# Nanobody replacements against a Pseudomonas HIRAN domain-containing protein

Target, a HIRAN domain-containing protein from Pseudomonas: MSRRPSKLQRVDLPALTGRIRGTTGFGFHVVGESYFQVELRHIRNNMSVAYDNDLEAFIVTEPNNPHDENACAVYIDSFKVGYLPSDAARDYVTQMRGNGVFGESCFQIRAKLTGGFGERPKIGVMLNLPAGPD

Starting nanobody, numbered sequentially like the target: ELQLVESGGGLVQAGGSLTVSCAASGDSFFYFTMGWSRQAPGKERELVAEIRLDGRTKYADTVKGRFTISRDNAKNTLYLQMNSLKPEDTAMYYCAAYEFEFGGTRYVHWGQGTQVTVSG

Predicted complex (target, then binder):
Amino acid sequence: MSRRPSKLQRVDLPALTGRIRGTTGFGFHVVGESYFQVELRHIRNNMSVAYDNDLEAFIVTEPNNPHDENACAVYIDSFKVGYLPSDAARDYVTQMRGNGVFGESCFQIRAKLTGGFGERPKIGVMLNLPAGPD
Amino acid sequence: ELQLVESGGGLVQAGGSLTVSCAASGDSFFYFTMGWSRQAPGKERELVAEIRLDGRTKYADTVKGRFTISRDNAKNTLYLQMNSLKPEDTAMYYCAAYEFEFGGTRYVHWGQGTQVTVSG
Repeated sequence: MSRRPSKLQRVDLPALTGRIRGTTGFGFHVVGESYFQVELRHIRNNMSVAYDNDLEAFIVTEPNNPHDENACAVYIDSFKVGYLPSDAARDYVTQMRGNGVFGESCFQIRAKLTGGFGERPKIGVMLNLPAGPD
Repeated sequence: ELQLVESGGGLVQAGGSLTVSCAASGDSFFYFTMGWSRQAPGKERELVAEIRLDGRTKYADTVKGRFTISRDNAKNTLYLQMNSLKPEDTAMYYCAAYEFEFGGTRYVHWGQGTQVTVSG
């Protein structure tokens, strides 16, 4: 995944497939955010922090990804901001197929941003799901 | 949390028509596949109709051609138009909203139901 530091581009997402039931906590780490810091700073700069610090996000499967057919991208405000970790993505795709969801899918979930200031200069993304073991 | 409230049930004569409605609140209606199920006394709850986010519908064989499910996302309201009603359609009618656990297992929010009674 190449870096695009000078250009913001929104992406047309696939048709919404459904919604993932979240938890009360935001414990699930997105990965690859380091490649999307321009997008994440833009998103943060345009969110209201006074009343609601969670965001609408979308998990989009990438079955045609040449590097990983199980890749699951995460989008906020039509910008890609990272991916599910590869083991979680593989399990997600496998379970979705087992439950009759095939091919490219787009599921809505809630997210929060973390860091991006002081000693933690990179913005991270947490999904509304439990943390993994350890 | 999504809350569902059904209305419009009542007594109707065989061959008649009735519309039941389900109002959703507390969450965005748009994200859910919606449906109607029914339960007659002494019987198990059965699916009547579903309508997906994209508007595609599915019906139980026993109601095809007589019942029409529809949704109004702007009003957060689900409808079931029931025509050519039969005494066998007598049941408590439940609104359902479906979302997914992570990994695709379905989770169902239920309303409390509205009674439809078909006489004659």

All structures and binding effects here are predicted, not measured.

## Tyrosine 31 to phenylalanine, phenylalanine 100 to valine, glutamate 101 to threonine

Predicted affinity falls sharply against the starting design. Originally, Tyr31 in CDR1 lies against target Leu16, Arg19, Glu56 and Gln108, hydrogen-bonding to Glu56. In CDR3, Phe100 meets target Phe107 and pairs backbones with Arg19 and Arg21, while binder Glu101 makes little contact. The mutant cannot be placed reliably, leaving the cause open.

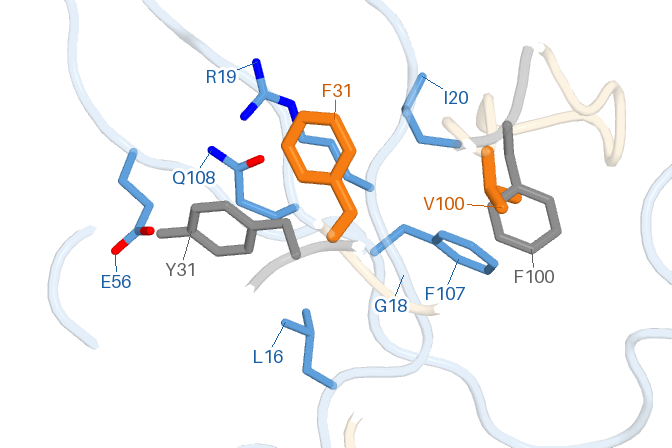
Tyrosine 31 to phenylalanine and phenylalanine 100 to valine, overlaid on the earlier pose near target Glu56 and Phe107 (old side chains gray, new orange, target blue). Throughout, dashed lines are the polar contacts of just the one model drawn; the text follows the consensus of the predictions, so the two can differ.

## Tyrosine 31 to phenylalanine, aspartate 54 to asparagine

This pair is expected to hurt greatly. It removes the hydroxyl that bonds to target Glu56, and a CDR2 charge with no stable target partner. No dependable complex emerges to explain the loss.

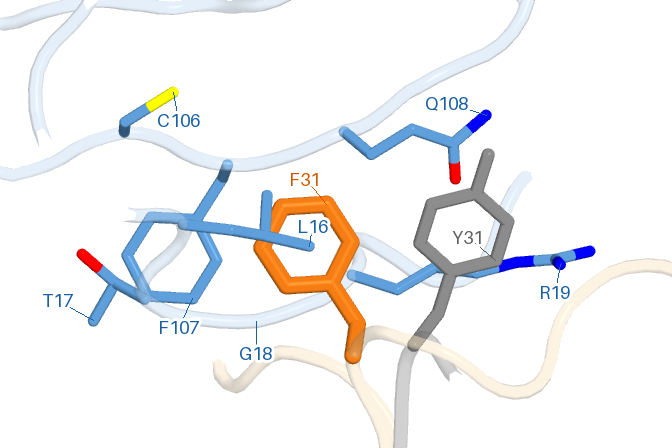
Tyrosine 31 to phenylalanine, overlaid on the earlier pose near target Leu16 and Arg19.

## Phenylalanine 32 to tryptophan

The mutant is a far poorer predicted binder. Phe32 in CDR1 only grazes target Arg19. The larger indole may not fit there, though the mutant's binding geometry is too uncertain to tell.

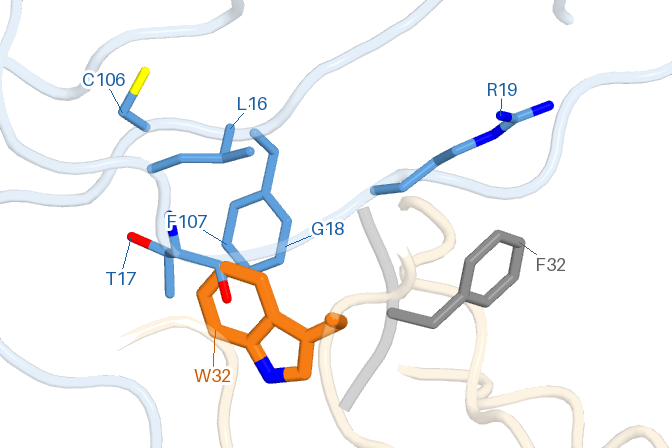
Phenylalanine 32 to tryptophan, overlaid on the earlier pose near target Arg19.

## Phenylalanine 30 to arginine, phenylalanine 32 to leucine

Predicted affinity rises, making this the best design so far. Position 30 in CDR1 trades hydrophobic contact with target Leu16 for a salt bridge to Glu56. Binder Leu32 and Ser28 now rest against target Arg19. Binder Glu101 gains a salt bridge to target Arg21, while binder Glu1 and Asp27 lose theirs to target Arg21 and Arg19. Charge pairing, a better-fitting leucine or both could be responsible.

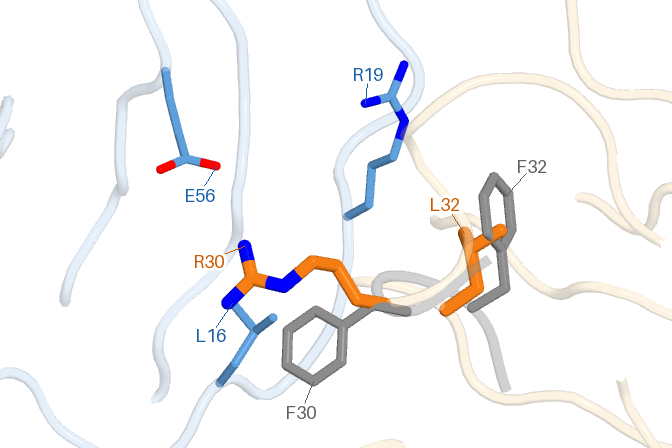
Phenylalanine 30 to arginine and phenylalanine 32 to leucine, with target Leu16, Arg19 and Glu56.

## Tyrosine 31 to alanine, phenylalanine 102 to glycine

Predicted affinity falls steeply. Phe102 in CDR3 normally sits among target Ile20, Leu84, Tyr92 and Leu129, a hydrophobic patch suited to its ring. Removing both aromatics probably strips away much of the packing, and the mutant finds no convincing placement.

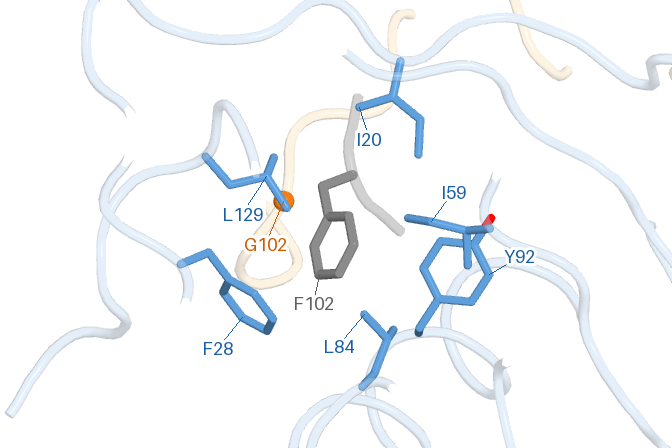
Phenylalanine 102 to glycine, with target Ile20, Leu84, Tyr92 and Leu129.

## Tyrosine 31 to leucine

Predicted affinity is essentially unchanged, and the replacement is not kept. Leucine retains target Leu16, Arg19 and Gln108 but loses Glu56, suggesting that tyrosine's hydrogen bond is dispensable in this design.

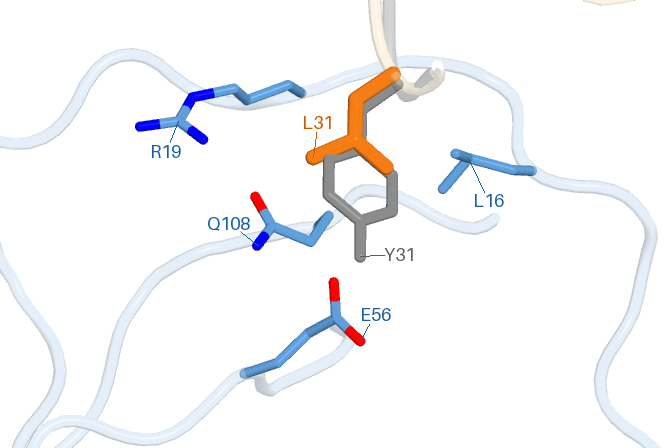
Tyrosine 31 to leucine, with target Leu16, Arg19, Glu56 and Gln108.

## Tyrosine 31 to phenylalanine, arginine 52 to proline, glutamate 101 to threonine

Together these are expected to help, and all join the best design so far. Phe31 gives up the hydrogen bond to target Glu56 but keeps its packing and adds target Phe58. Thr101 loses the salt bridge to target Arg21, and position 52 in CDR2 has no lasting contact either way. The added aromatic contact may contribute, but Phe31 also appears in much poorer mutants above, so it cannot take sole credit.

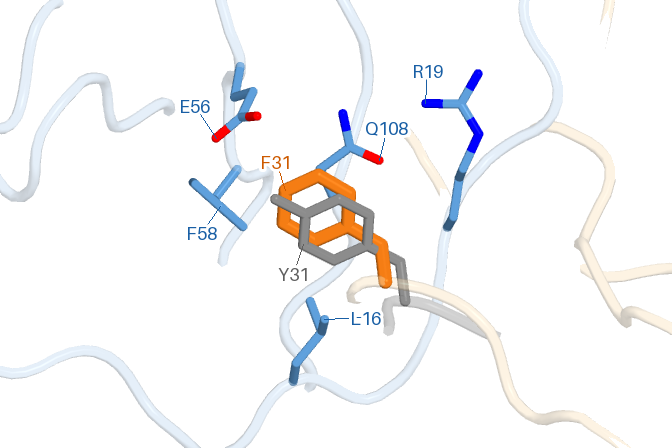
Tyrosine 31 to phenylalanine, with target Glu56 and Phe58.

## Serine 28 to aspartate, glycine 103 to valine

This is a poorer predicted binder than the best design so far. Despite its complementary charge, Asp28 largely loses contact with target Arg19. Val103 in CDR3 keeps the backbone hydrogen bond to target Asn99 and reaches Gln95, but binder Phe102 loses target Leu84. The branched side chain may shift the neighboring ring.

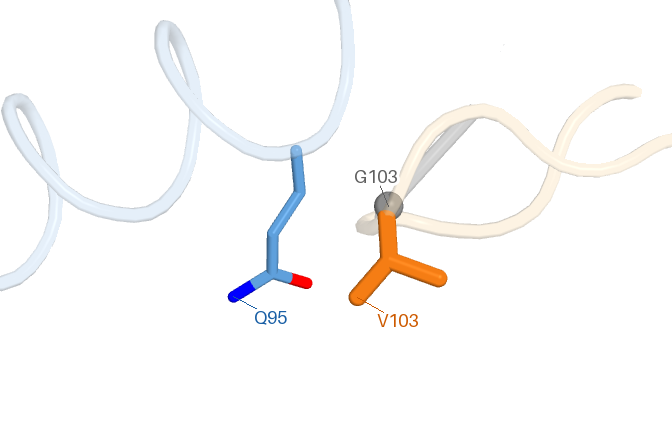
Glycine 103 to valine, with target Gln95.

## Serine 28 to asparagine, phenylalanine 31 to tyrosine

Predicted affinity falls. Tyr31 regains the hydrogen bond to target Glu56 and retains Phe58, while binder Asn28 only brushes target Arg19. As with aspartate, this hints that small serine fits position 28 better, though neither mutant isolates it.

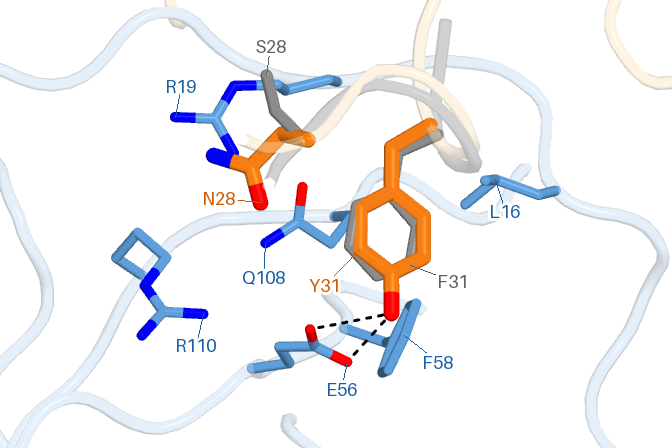
Serine 28 to asparagine and phenylalanine 31 to tyrosine, with target Arg19, Glu56 and Phe58.

## Arginine 30 to glycine

This replacement is expected to hurt. The salt bridge to target Glu56 disappears, leaving faint contact with Leu16. That supports a role for the charge pair, although glycine may also loosen CDR1.

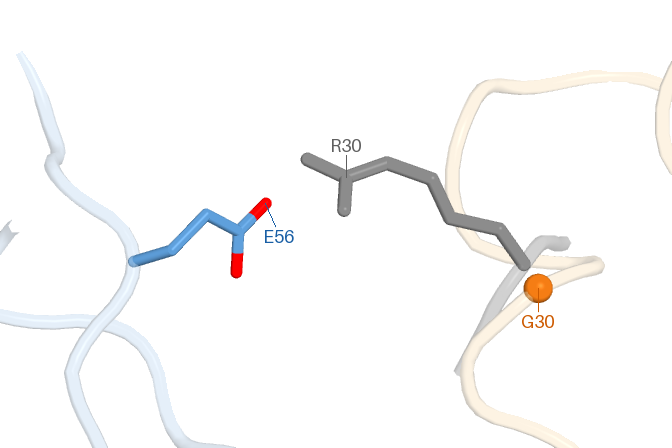
Arginine 30 to glycine, with target Glu56.

## Phenylalanine 31 to serine, leucine 53 to methionine

A far poorer predicted binder results. Ser31 keeps target Arg19 and Gln108 but loses Leu16, Glu56 and Phe58. Met53 in CDR2 holds target Leu16 and adds Gly18. Binder Asp27 and Ser28 gain backbone hydrogen bonds to target Arg19, though Ser28 stops packing there. These gains apparently cannot offset the missing ring.

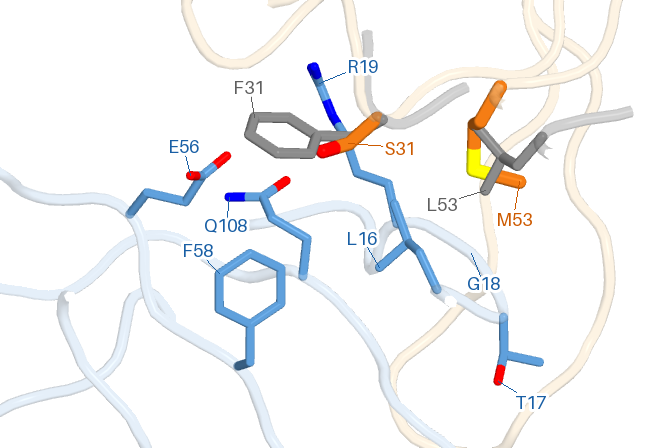
Phenylalanine 31 to serine and leucine 53 to methionine, with target Leu16, Gly18 and Phe58.

## Phenylalanine 100 to valine, phenylalanine 102 to tyrosine

Here predicted affinity falls. Val100 preserves the backbone pairing and contact with target Phe107, but loses Gly18. Binder Tyr102 keeps target Tyr92 and Leu129, exchanges Ile20 and Leu84 for Pro130, Gly132 and Pro133, and hydrogen-bonds to the Ala88 backbone. Its hydroxyl may draw the ring partly off the hydrophobic patch.

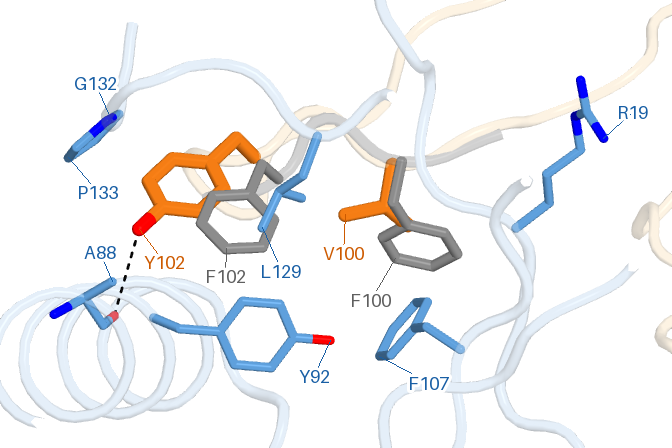
Phenylalanine 100 to valine and phenylalanine 102 to tyrosine, with target Ala88, Tyr92 and Phe107.

## Phenylalanine 31 to tyrosine, glycine 104 to aspartate

The pair is expected to hurt badly. Tyr31 gains hydrogen bonds to target Glu56 and the Arg19 backbone but loses Phe58. Binder Asp104 has no stable partner, yet nearby contacts shift: Phe100 leaves target Gly18 for Met96, Asn99 and Val101. Binder Phe102 and Ser28 lose target Ile20 and Arg19, respectively. Glycine may permit a CDR3 shape that aspartate disfavors.

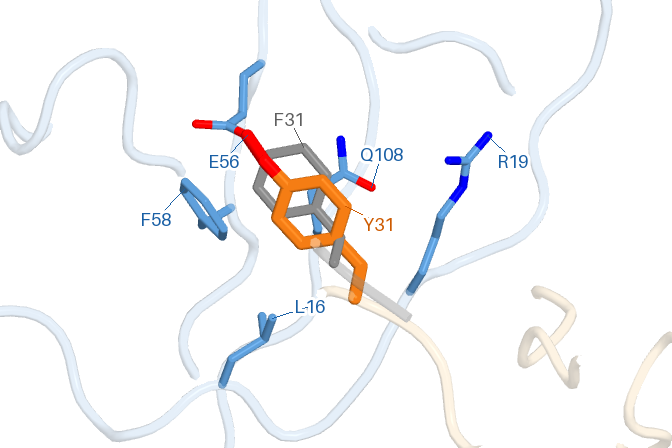
Phenylalanine 31 to tyrosine, with target Arg19, Glu56 and Phe58.

## Threonine 33 to isoleucine

Predicted affinity rises, and this becomes the best design so far. Thr33 in CDR1 has no persistent contact, and isoleucine only skims target Thr17, but binder Leu53 now also meets target Gly18. The benefit may be indirect, with the nonpolar side chain settling neighboring loops.

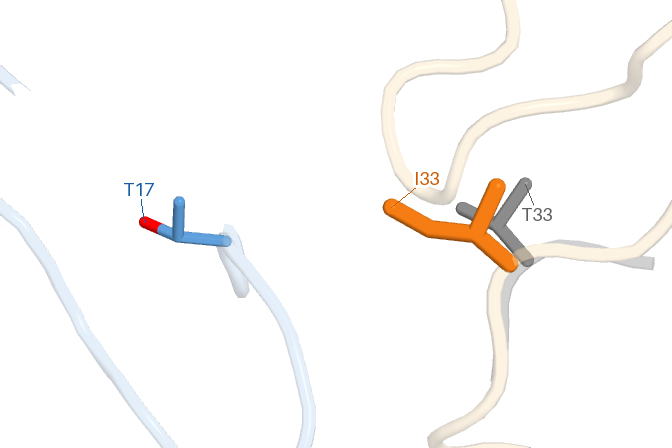
Threonine 33 to isoleucine, with target Thr17.

## Phenylalanine 31 to methionine

Predicted affinity falls sharply. Methionine keeps target Leu16, Arg19 and Gln108 but loses Glu56 and Phe58. Binder Ser28 and Glu99 also stop packing against target Arg19, and binder Leu53 leaves target Gly18. Leucine, with the same contacts as methionine, is neutral in an earlier design, so the wider loosening may be what matters.

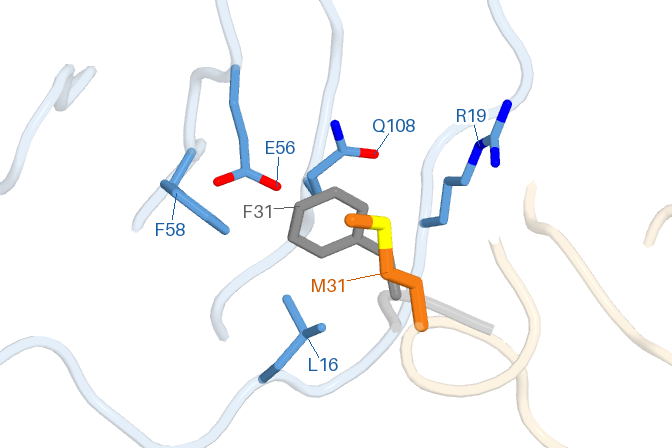
Phenylalanine 31 to methionine, with target Arg19, Glu56 and Phe58.

## Proline 52 to lysine, arginine 56 to serine, phenylalanine 100 to valine

This mutant is a much poorer predicted binder. In CDR2, Lys52 scarcely reaches the target around Asn99, and position 56 remains unengaged. Val100 keeps target Phe107 but loses Gly18 and the backbone pairing. Binder Leu53 and Gly103 lose target Gly18 and Asn99, respectively. Since valine preserves the pairing in an earlier mutant, the CDR2 replacements may share responsibility.

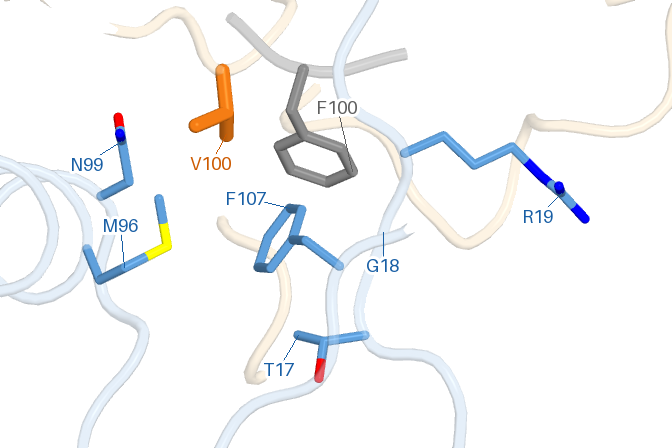
Phenylalanine 100 to valine, with target Gly18, Arg19 and Phe107.

## Arginine 30 to tyrosine, phenylalanine 100 to aspartate, glycine 104 to threonine

These are expected to hurt severely. With no reliable complex, causes are conjectural: tyrosine cannot form a salt bridge to target Glu56, aspartate would put charge beside target Phe107, and threonine could constrain CDR3.

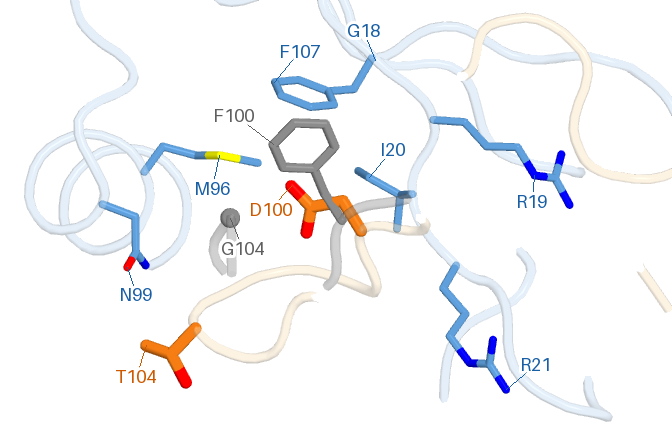
Phenylalanine 100 to aspartate and glycine 104 to threonine, overlaid on the earlier pose near target Met96, Asn99 and Phe107.

## What the predictions favor

The best design overall, a far better predicted binder than the start, carries Arg30, Phe31, Leu32, Ile33, Pro52 and Thr101.

Its sequence: ELQLVESGGGLVQAGGSLTVSCAASGDSFRFLIMGWSRQAPGKERELVAEIPLDGRTKYADTVKGRFTISRDNAKNTLYLQMNSLKPEDTAMYYCAAYEFTFGGTRYVHWGQGTQVTVSG

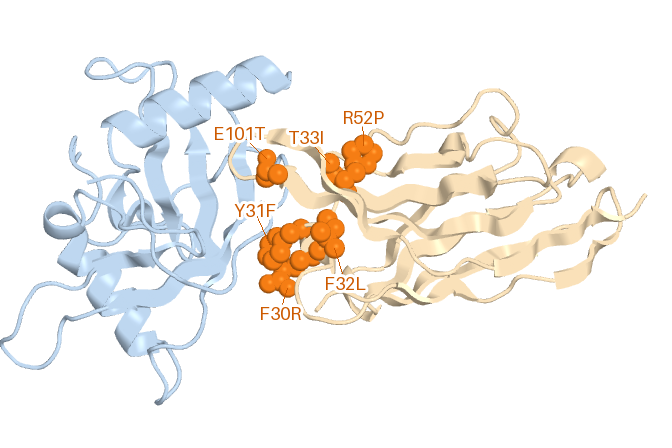
The final complex, with target pale blue, binder pale orange and replaced side chains as orange spheres.

In CDR1, the predictions favor a positive charge at 30 facing target Glu56, and a phenyl ring at 31 spanning target Leu16, Arg19, Glu56, Phe58 and Gln108. Small Ser28 and aliphatic Leu32 lie against target Arg19. Nonpolar Ile33 is preferred to threonine, with binder Leu53 covering target Leu16 and Gly18.

In CDR3, they favor Phe100, pairing backbones with target Arg19 and Arg21, and a nonpolar ring at 102 among target Ile20, Phe28, Leu84, Tyr92 and Leu129. Binder Glu99 forms salt bridges with those arginines, though it is never varied.

Replacements to avoid are glycine at 30, methionine at 31 and tryptophan at 32. Less certainly, since they appear only in combinations, the predictions disfavor very small residues at 31, larger ones at 28, and replacing Phe100, Phe102, Gly103 or Gly104. Extra hydrogen bonds do not appear to repay lost packing on this target.